The binder covered a mostly helical surface of a DUF5085 family protein from Streptococcus, where aromatic and aliphatic side chains lie among acidic ones, next to a stretch of strand.

Target sequence: MIEKAIIKQTHLVKKTVRIEADQLPALFEYTEYLPFEFGIYKDGPTFFEITPSQYQEEKQTYDVYIPINTEVASTDDFTYVPSLEIKGVRKRVPFEEELDEHLNSMKDYMREEGLAIPDKLFLIITPVYGQLFADIIIPEEN

Starting minibinder, 63 residues: SLTELFIELFLSKYPSYKELYEKNKEKIEELAEEVMKKHPNMEEFFKELKKVLAEEFGFEPDN

Co-folded model of the target and the binder:
């Protein structure tokens, strides 16, 4: 189901990582484990920000936002982000599915709604009963 | 790199490996990358990396 949504999160840490696309599951594991090593609590699912038009290079740049339960000081390794608000179009899919078909249908929906389509998307990966689902979010511009 | 991030978590959990890593950074990063490709689950990565480091360097920390 494609729908309009507003997602709000407070207290996040942001880290920029450049990896091959097939390394995304390992990156997800890293983001799930990281708060345990710092003795803080994860306060929501991890957000992966992606720029789809980046050439088809071997590696892709991901801005990773990890929701946490409290304010922390920024370091050389990550940036504290007080809040993140995403207003846009959302579709939930099984994580294993190819994204291209889903992205095309979401773009068609946005065109029908008169929404500009930015060169940006977010993925939110959530385990549900041992299966991974991805929320694909294309933010509206303006 | 992601391999370096995994190693940082590993060294945080098992600090006894820090000296070995500092003396053998390049080789351990190479080994860890191979382990991560096969075992991206964090607990399995830790288990396998300990095994690989024991085989390569003969390193067996306390416990």

All structures here were predictions, and every change in binding was computed from them rather than measured. Mutations always refer to the binder. The starting design, the first running best, could not be placed reliably on the target.

## Trial 1: E34K

E34K, a charge reversal in helix 3, left predicted binding about the same and was not kept. Neither version had a dependable placement from which to read contacts.

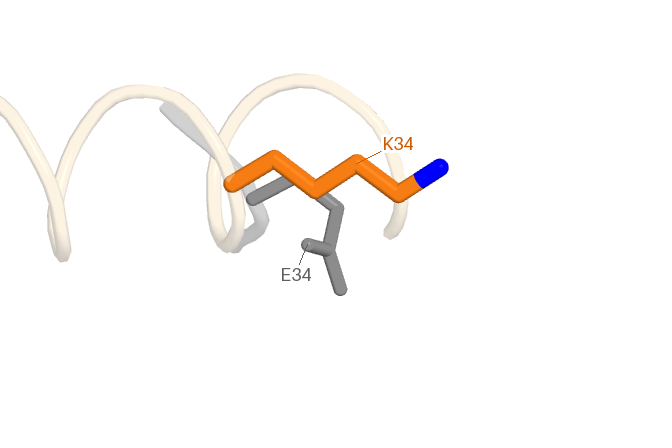
E34K, with the old side chain gray and the new one orange; target residues, blue in close-ups, are too distant to appear. Only one of the repeated predictions is pictured each time, with dashes for its possible hydrogen bonds; the text counts only contacts that most of the models share.

## Trial 2: L5V and F6S

L5V with F6S ranked worse. Both mutations removed hydrophobic bulk from helix 1, but the binding mode remained uncertain, so contacts could not explain the drop.

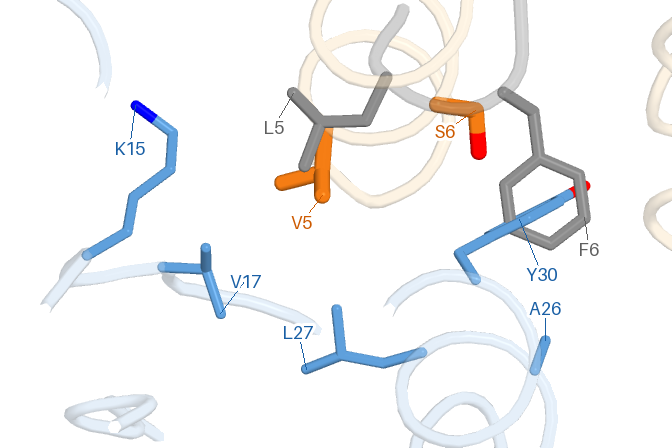
L5V and F6S with target K15, V17, A26, L27 and Y30.

## Trial 3: L9W and P40L

L9W in helix 1 and P40L in a loop were predicted to diminish binding. One added a bulky ring and the other removed a backbone constraint; without a trustworthy complex, neither could be singled out.

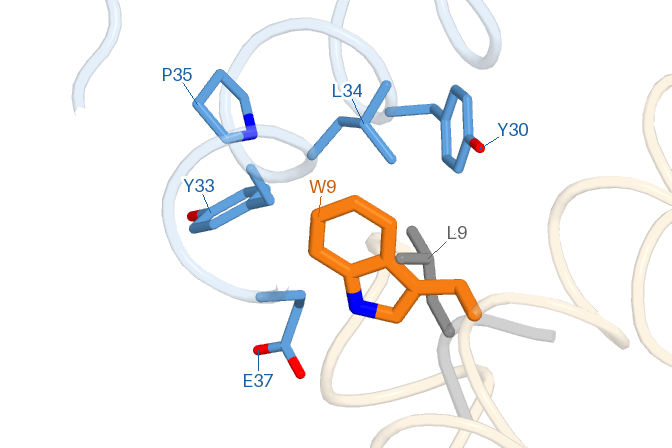
L9W with target Y30, Y33, L34, P35 and E37.

## Trial 4: L2K and L9D

L2K plus L9D underperformed in silico. Charges replaced two leucines of helix 1, and the binder still lacked a clear position on the target.

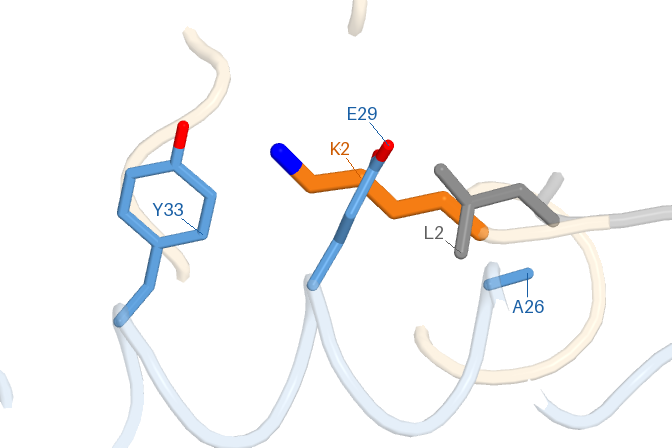
L2K with target A26, E29 and Y33, the old binder superimposed on the new placement.

## Trial 5: L9T

L9T alone ranked about level with the start and was set aside. In this poorly defined complex, leucine showed no advantage over a small polar residue.

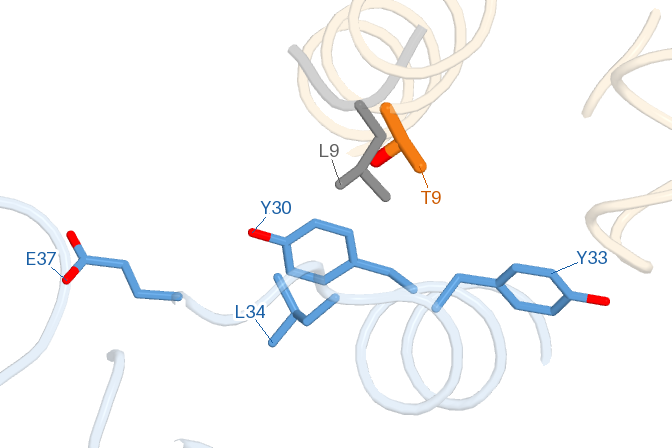
L9T with target Y30, Y33, L34 and E37.

## Trial 6: L9Y and M42G

L9Y, together with M42G in helix 4, was expected to reduce affinity. Glycine can destabilize a helix, but there was no reliable interface to interpret.

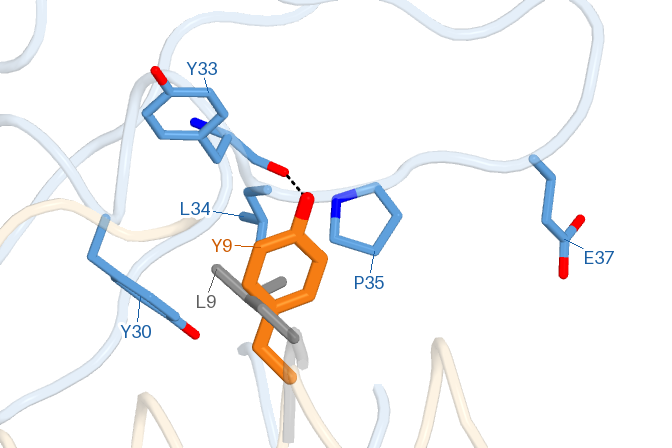
L9Y with target Y30, Y33, L34, P35 and E37.

## Trial 7: F6W and S12R

F6W and S12R, both in helix 1, were predicted to boost binding, and this design became the running best. A defined interface appeared. W6 lay against target A26, E29 and Y30 and hydrogen-bonded to the A26 backbone, while R12 only grazed target E37. Tryptophan's ring NH, which phenylalanine lacks, may have helped anchor the helix, although the mutations were not tested separately.

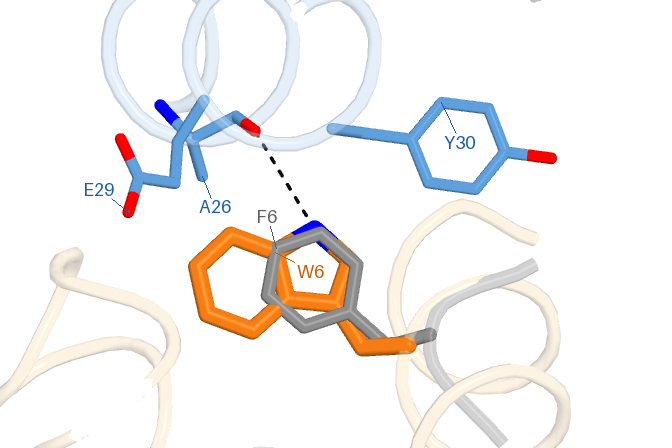
F6W with target A26, E29 and Y30.

## Trial 8: K13R

K13R ranked far better and was carried forward. The lysine, in helix 1, had made no lasting contact, whereas arginine rested against target E37 and formed a salt bridge with it. Since the charge was unchanged, arginine's longer reach and broad guanidinium group probably made the difference.

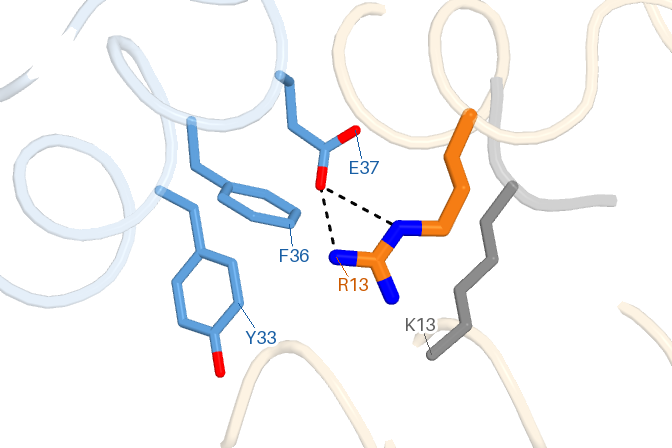
K13R with target Y33, F36 and E37.

## Trial 9: R12L and N41H

R12L with the loop mutation N41H underperformed in silico. In the running best, R12 touched target F38 and hydrogen-bonded to the backbone of target E37. Leucine touched both but could not make that bond, a plausible cost, and binder L5 also lost target V17. Position 41 merely brushed target E29 either way.

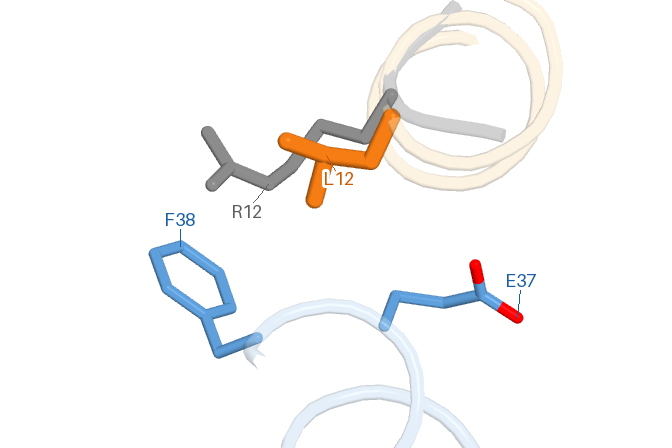
R12L with target E37 and F38.

## Trial 10: L9A and E29L

L9A and E29L were expected to reduce affinity sharply. L9 had nestled among target Y30, Y33, L34 and E37; alanine reached only Y33, and binder R13 lost its salt bridge. Binder M42 and F46 gained contacts with the target tyrosines, apparently too little to compensate. Binder position 29, in helix 3, stayed off the interface, making L9A the likelier cause.

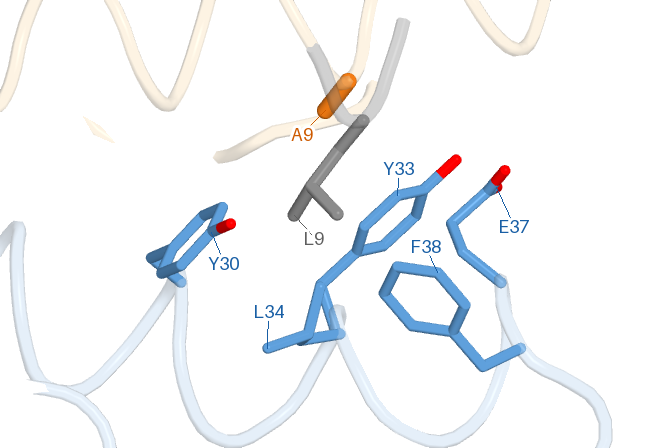
L9A with target Y30, Y33, L34, E37 and F38.

## Trial 11: W6L and P40N

W6L plus P40N ranked far worse, and the binder could no longer be placed with confidence. Leucine offers neither W6's broad ring nor its hydrogen bond to target A26. P40 had only skimmed target E29, though losing proline might also have loosened the loop.

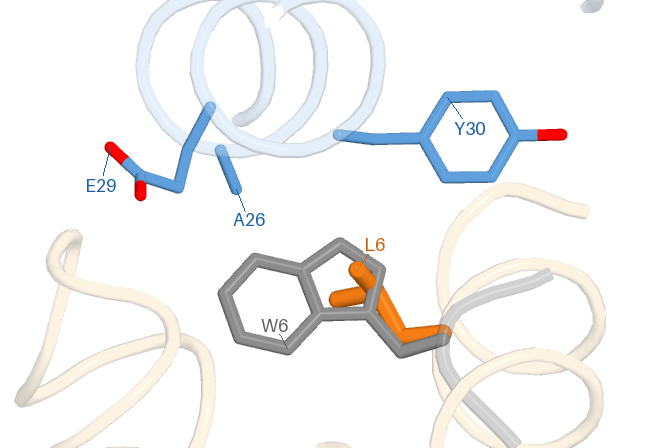
W6L with target A26, E29 and Y30.

## Trial 12: R12V and M42W

R12V and M42W were predicted to diminish binding greatly, and the placement again became uncertain. M42 had sat against target E29 and Y33, its backbone hydrogen-bonded to that glutamate. Tryptophan may have been too bulky there, while valine could not reproduce R12's bond to the target E37 backbone.

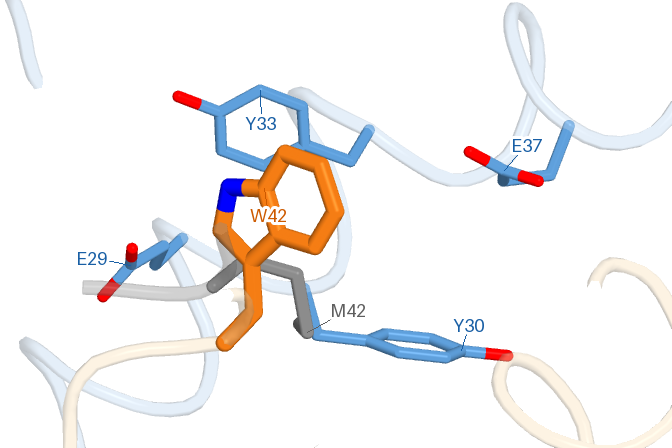
M42W with target E29, Y30, Y33 and E37.

## Trial 13: L9F and K38E

L9F with K38E outperformed the running best in silico and replaced it. F9 kept leucine's contacts with target Y30, Y33, L34 and E37 and extended to F38, suggesting a fuller fit in this aromatic patch. Binder L2 left target Q23 and gained V17 and Y30, and the salt bridge to target E37 passed from binder R13 to R12. Binder position 38, in helix 3, had no persistent contact in either form, but an indirect contribution remained possible.

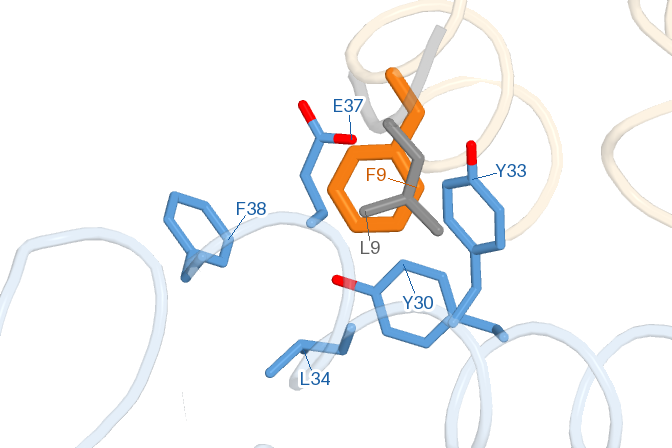
L9F with target Y30, Y33, L34, E37 and F38.

## Trial 14: F9M and R12M

F9M and R12M ranked far worse. M9 fell short of target F38, and M12 still touched target E37 and F38 but formed no salt bridge. Binder L2 lost target V17, I19 and Y30. Binder R13 regained its bridge to target E37, evidently without making up for these losses.

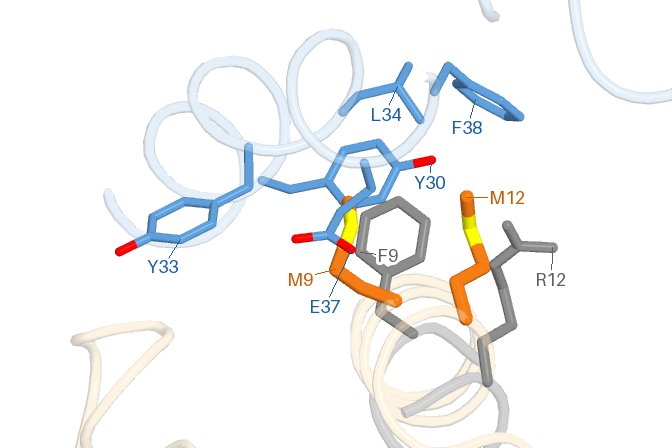
F9M and R12M with target Y30, Y33, L34, E37 and F38.

## Trial 15: L5K and R12K

L5K plus R12K was expected to reduce affinity substantially. L5 had leaned on target K15, V17 and Y30. Lysine there lost V17 and brought a positive charge near K15, which may have outweighed its new salt bridge to target D77. K12 preserved the bridge to target E37, but both it and binder F9 lost target F38.

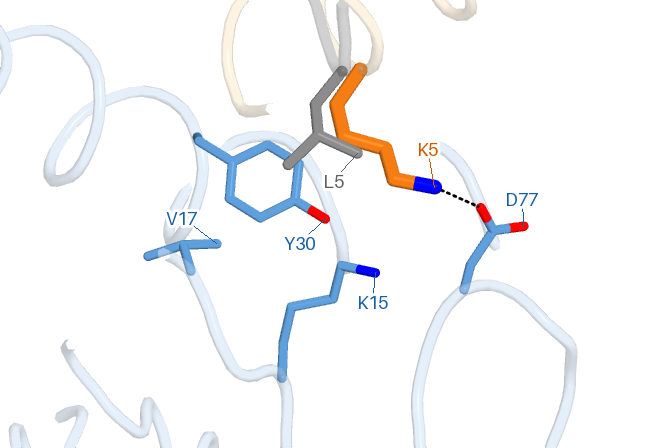
L5K with target K15, V17, Y30 and D77.

## Trial 16: L5A and W6Y

L5A with W6Y underperformed by a wide margin in silico. A5 retained only target Y30. Y6 still hydrogen-bonded to the target A26 backbone but traded target E29 for Y30, and binder M42 also let go of that glutamate. Keeping the hydrogen bond seemed insufficient once the surrounding packing was disturbed.

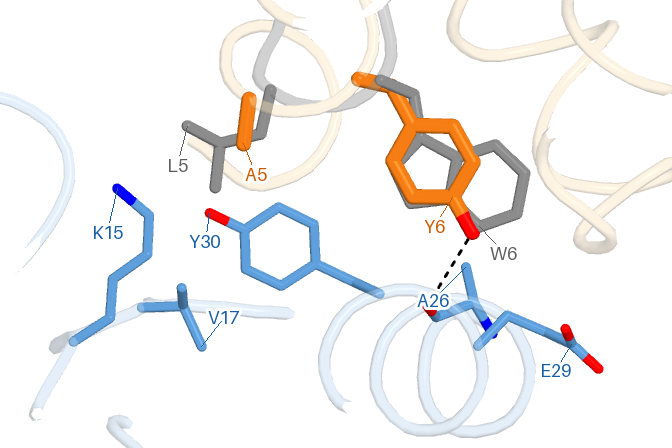
W6Y and L5A with target K15, V17, A26, E29 and Y30.

## Trial 17: L5A and W6I

L5A with W6I was predicted to diminish binding steeply. A5 again lost target K15 and V17, while I6 touched only target Y30 and made no hydrogen bond. Because this trial and the previous one shared L5A, the separate cost of replacing W6 remained unknown.

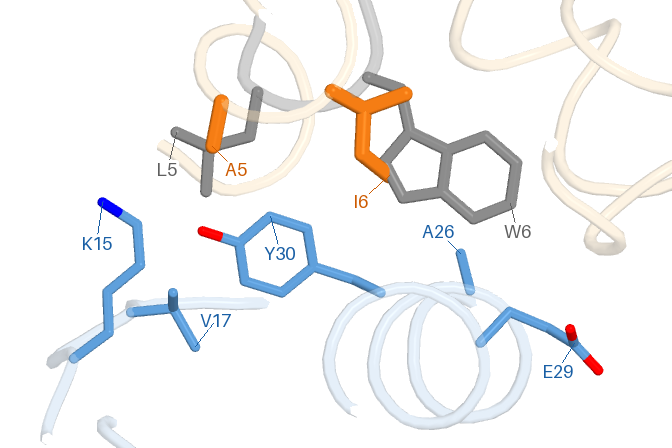
L5A and W6I with target K15, V17, A26, E29 and Y30.

## Trial 18: F9N and P40K

F9N and P40K ranked far worse, and the binder shifted on the target. N9 hydrogen-bonded to the target Y30 backbone and touched P35, but gave up Y33, L34, E37 and F38. P40 had by now rested on target P25 and A26, whereas lysine scarcely reached target E29. Binder R12 turned to a salt bridge with target D77. The new polar contacts probably could not replace the lost nonpolar packing.

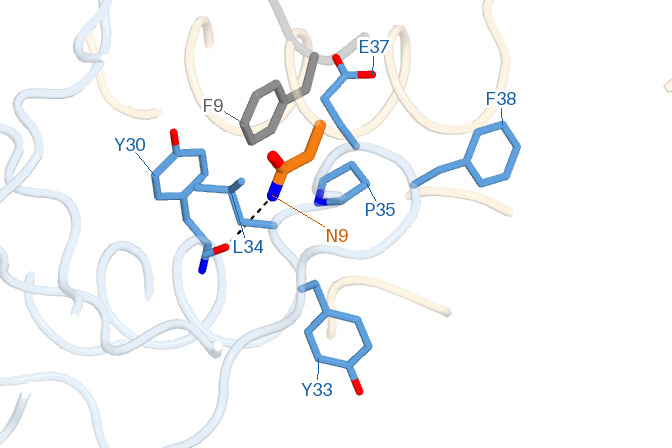
F9N with target Y30, Y33, L34, P35, E37 and F38.

## Trial 19: R12M

R12M alone was expected to reduce affinity greatly. Methionine stayed against target E37 and F38, but the salt bridge vanished, binder F9 lost target F38, and binder M36 lost target Q23. This suggested that arginine's charged tip mattered beyond its packing, and that R12M might account for much of the drop in trial 14.

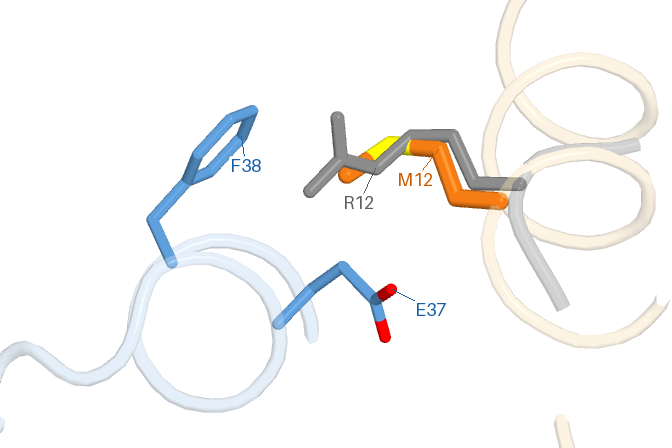
R12M with target E37 and F38.

## What the predictions favored

The overall best came from trial 13 and carried F6W, L9F, S12R, K13R and K38E. It ranked far better than the start and had a confidently predicted interface.

Final sequence: SLTELWIEFFLRRYPSYKELYEKNKEKIEELAEEVMKEHPNMEEFFKELKKVLAEEFGFEPDN

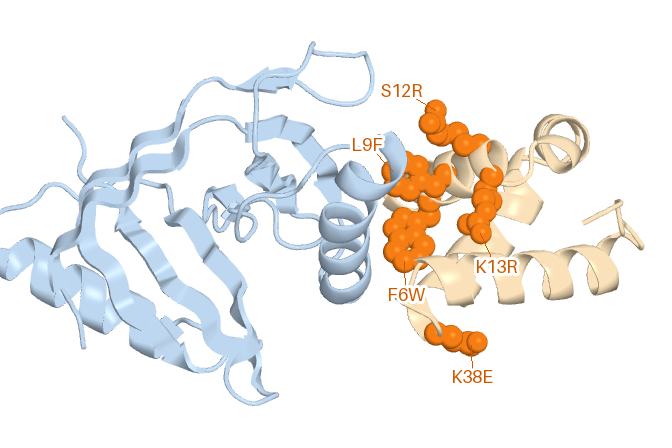
The final complex, with the target pale blue, the binder pale orange and side chains that differ from the start as orange spheres.

The predictions favored an interface carried by binder helix 1: leucines at 2 and 5 over target V17 and Y30, tryptophan at 6 bonding to the target A26 backbone, and phenylalanine at 9 among the target's aromatic rings. Arginine was preferred at 12 and 13, near target E37. Single mutations supported both, although only R12 held the final salt bridge. Binder M36, P40, M42 and F46 added nonpolar packing, while binder K37 paired with target D22 and binder E43 hydrogen-bonded to target Y33.

The predictions argued most directly against losing the charge at 12. On the weaker evidence of paired mutations, they also discouraged shrinking or charging position 5, replacing W6, P40 or M42, and putting a small or polar residue at 9 once the interface had formed. Size alone was no guide at 9, since the early designs carrying tryptophan or tyrosine there ranked worse.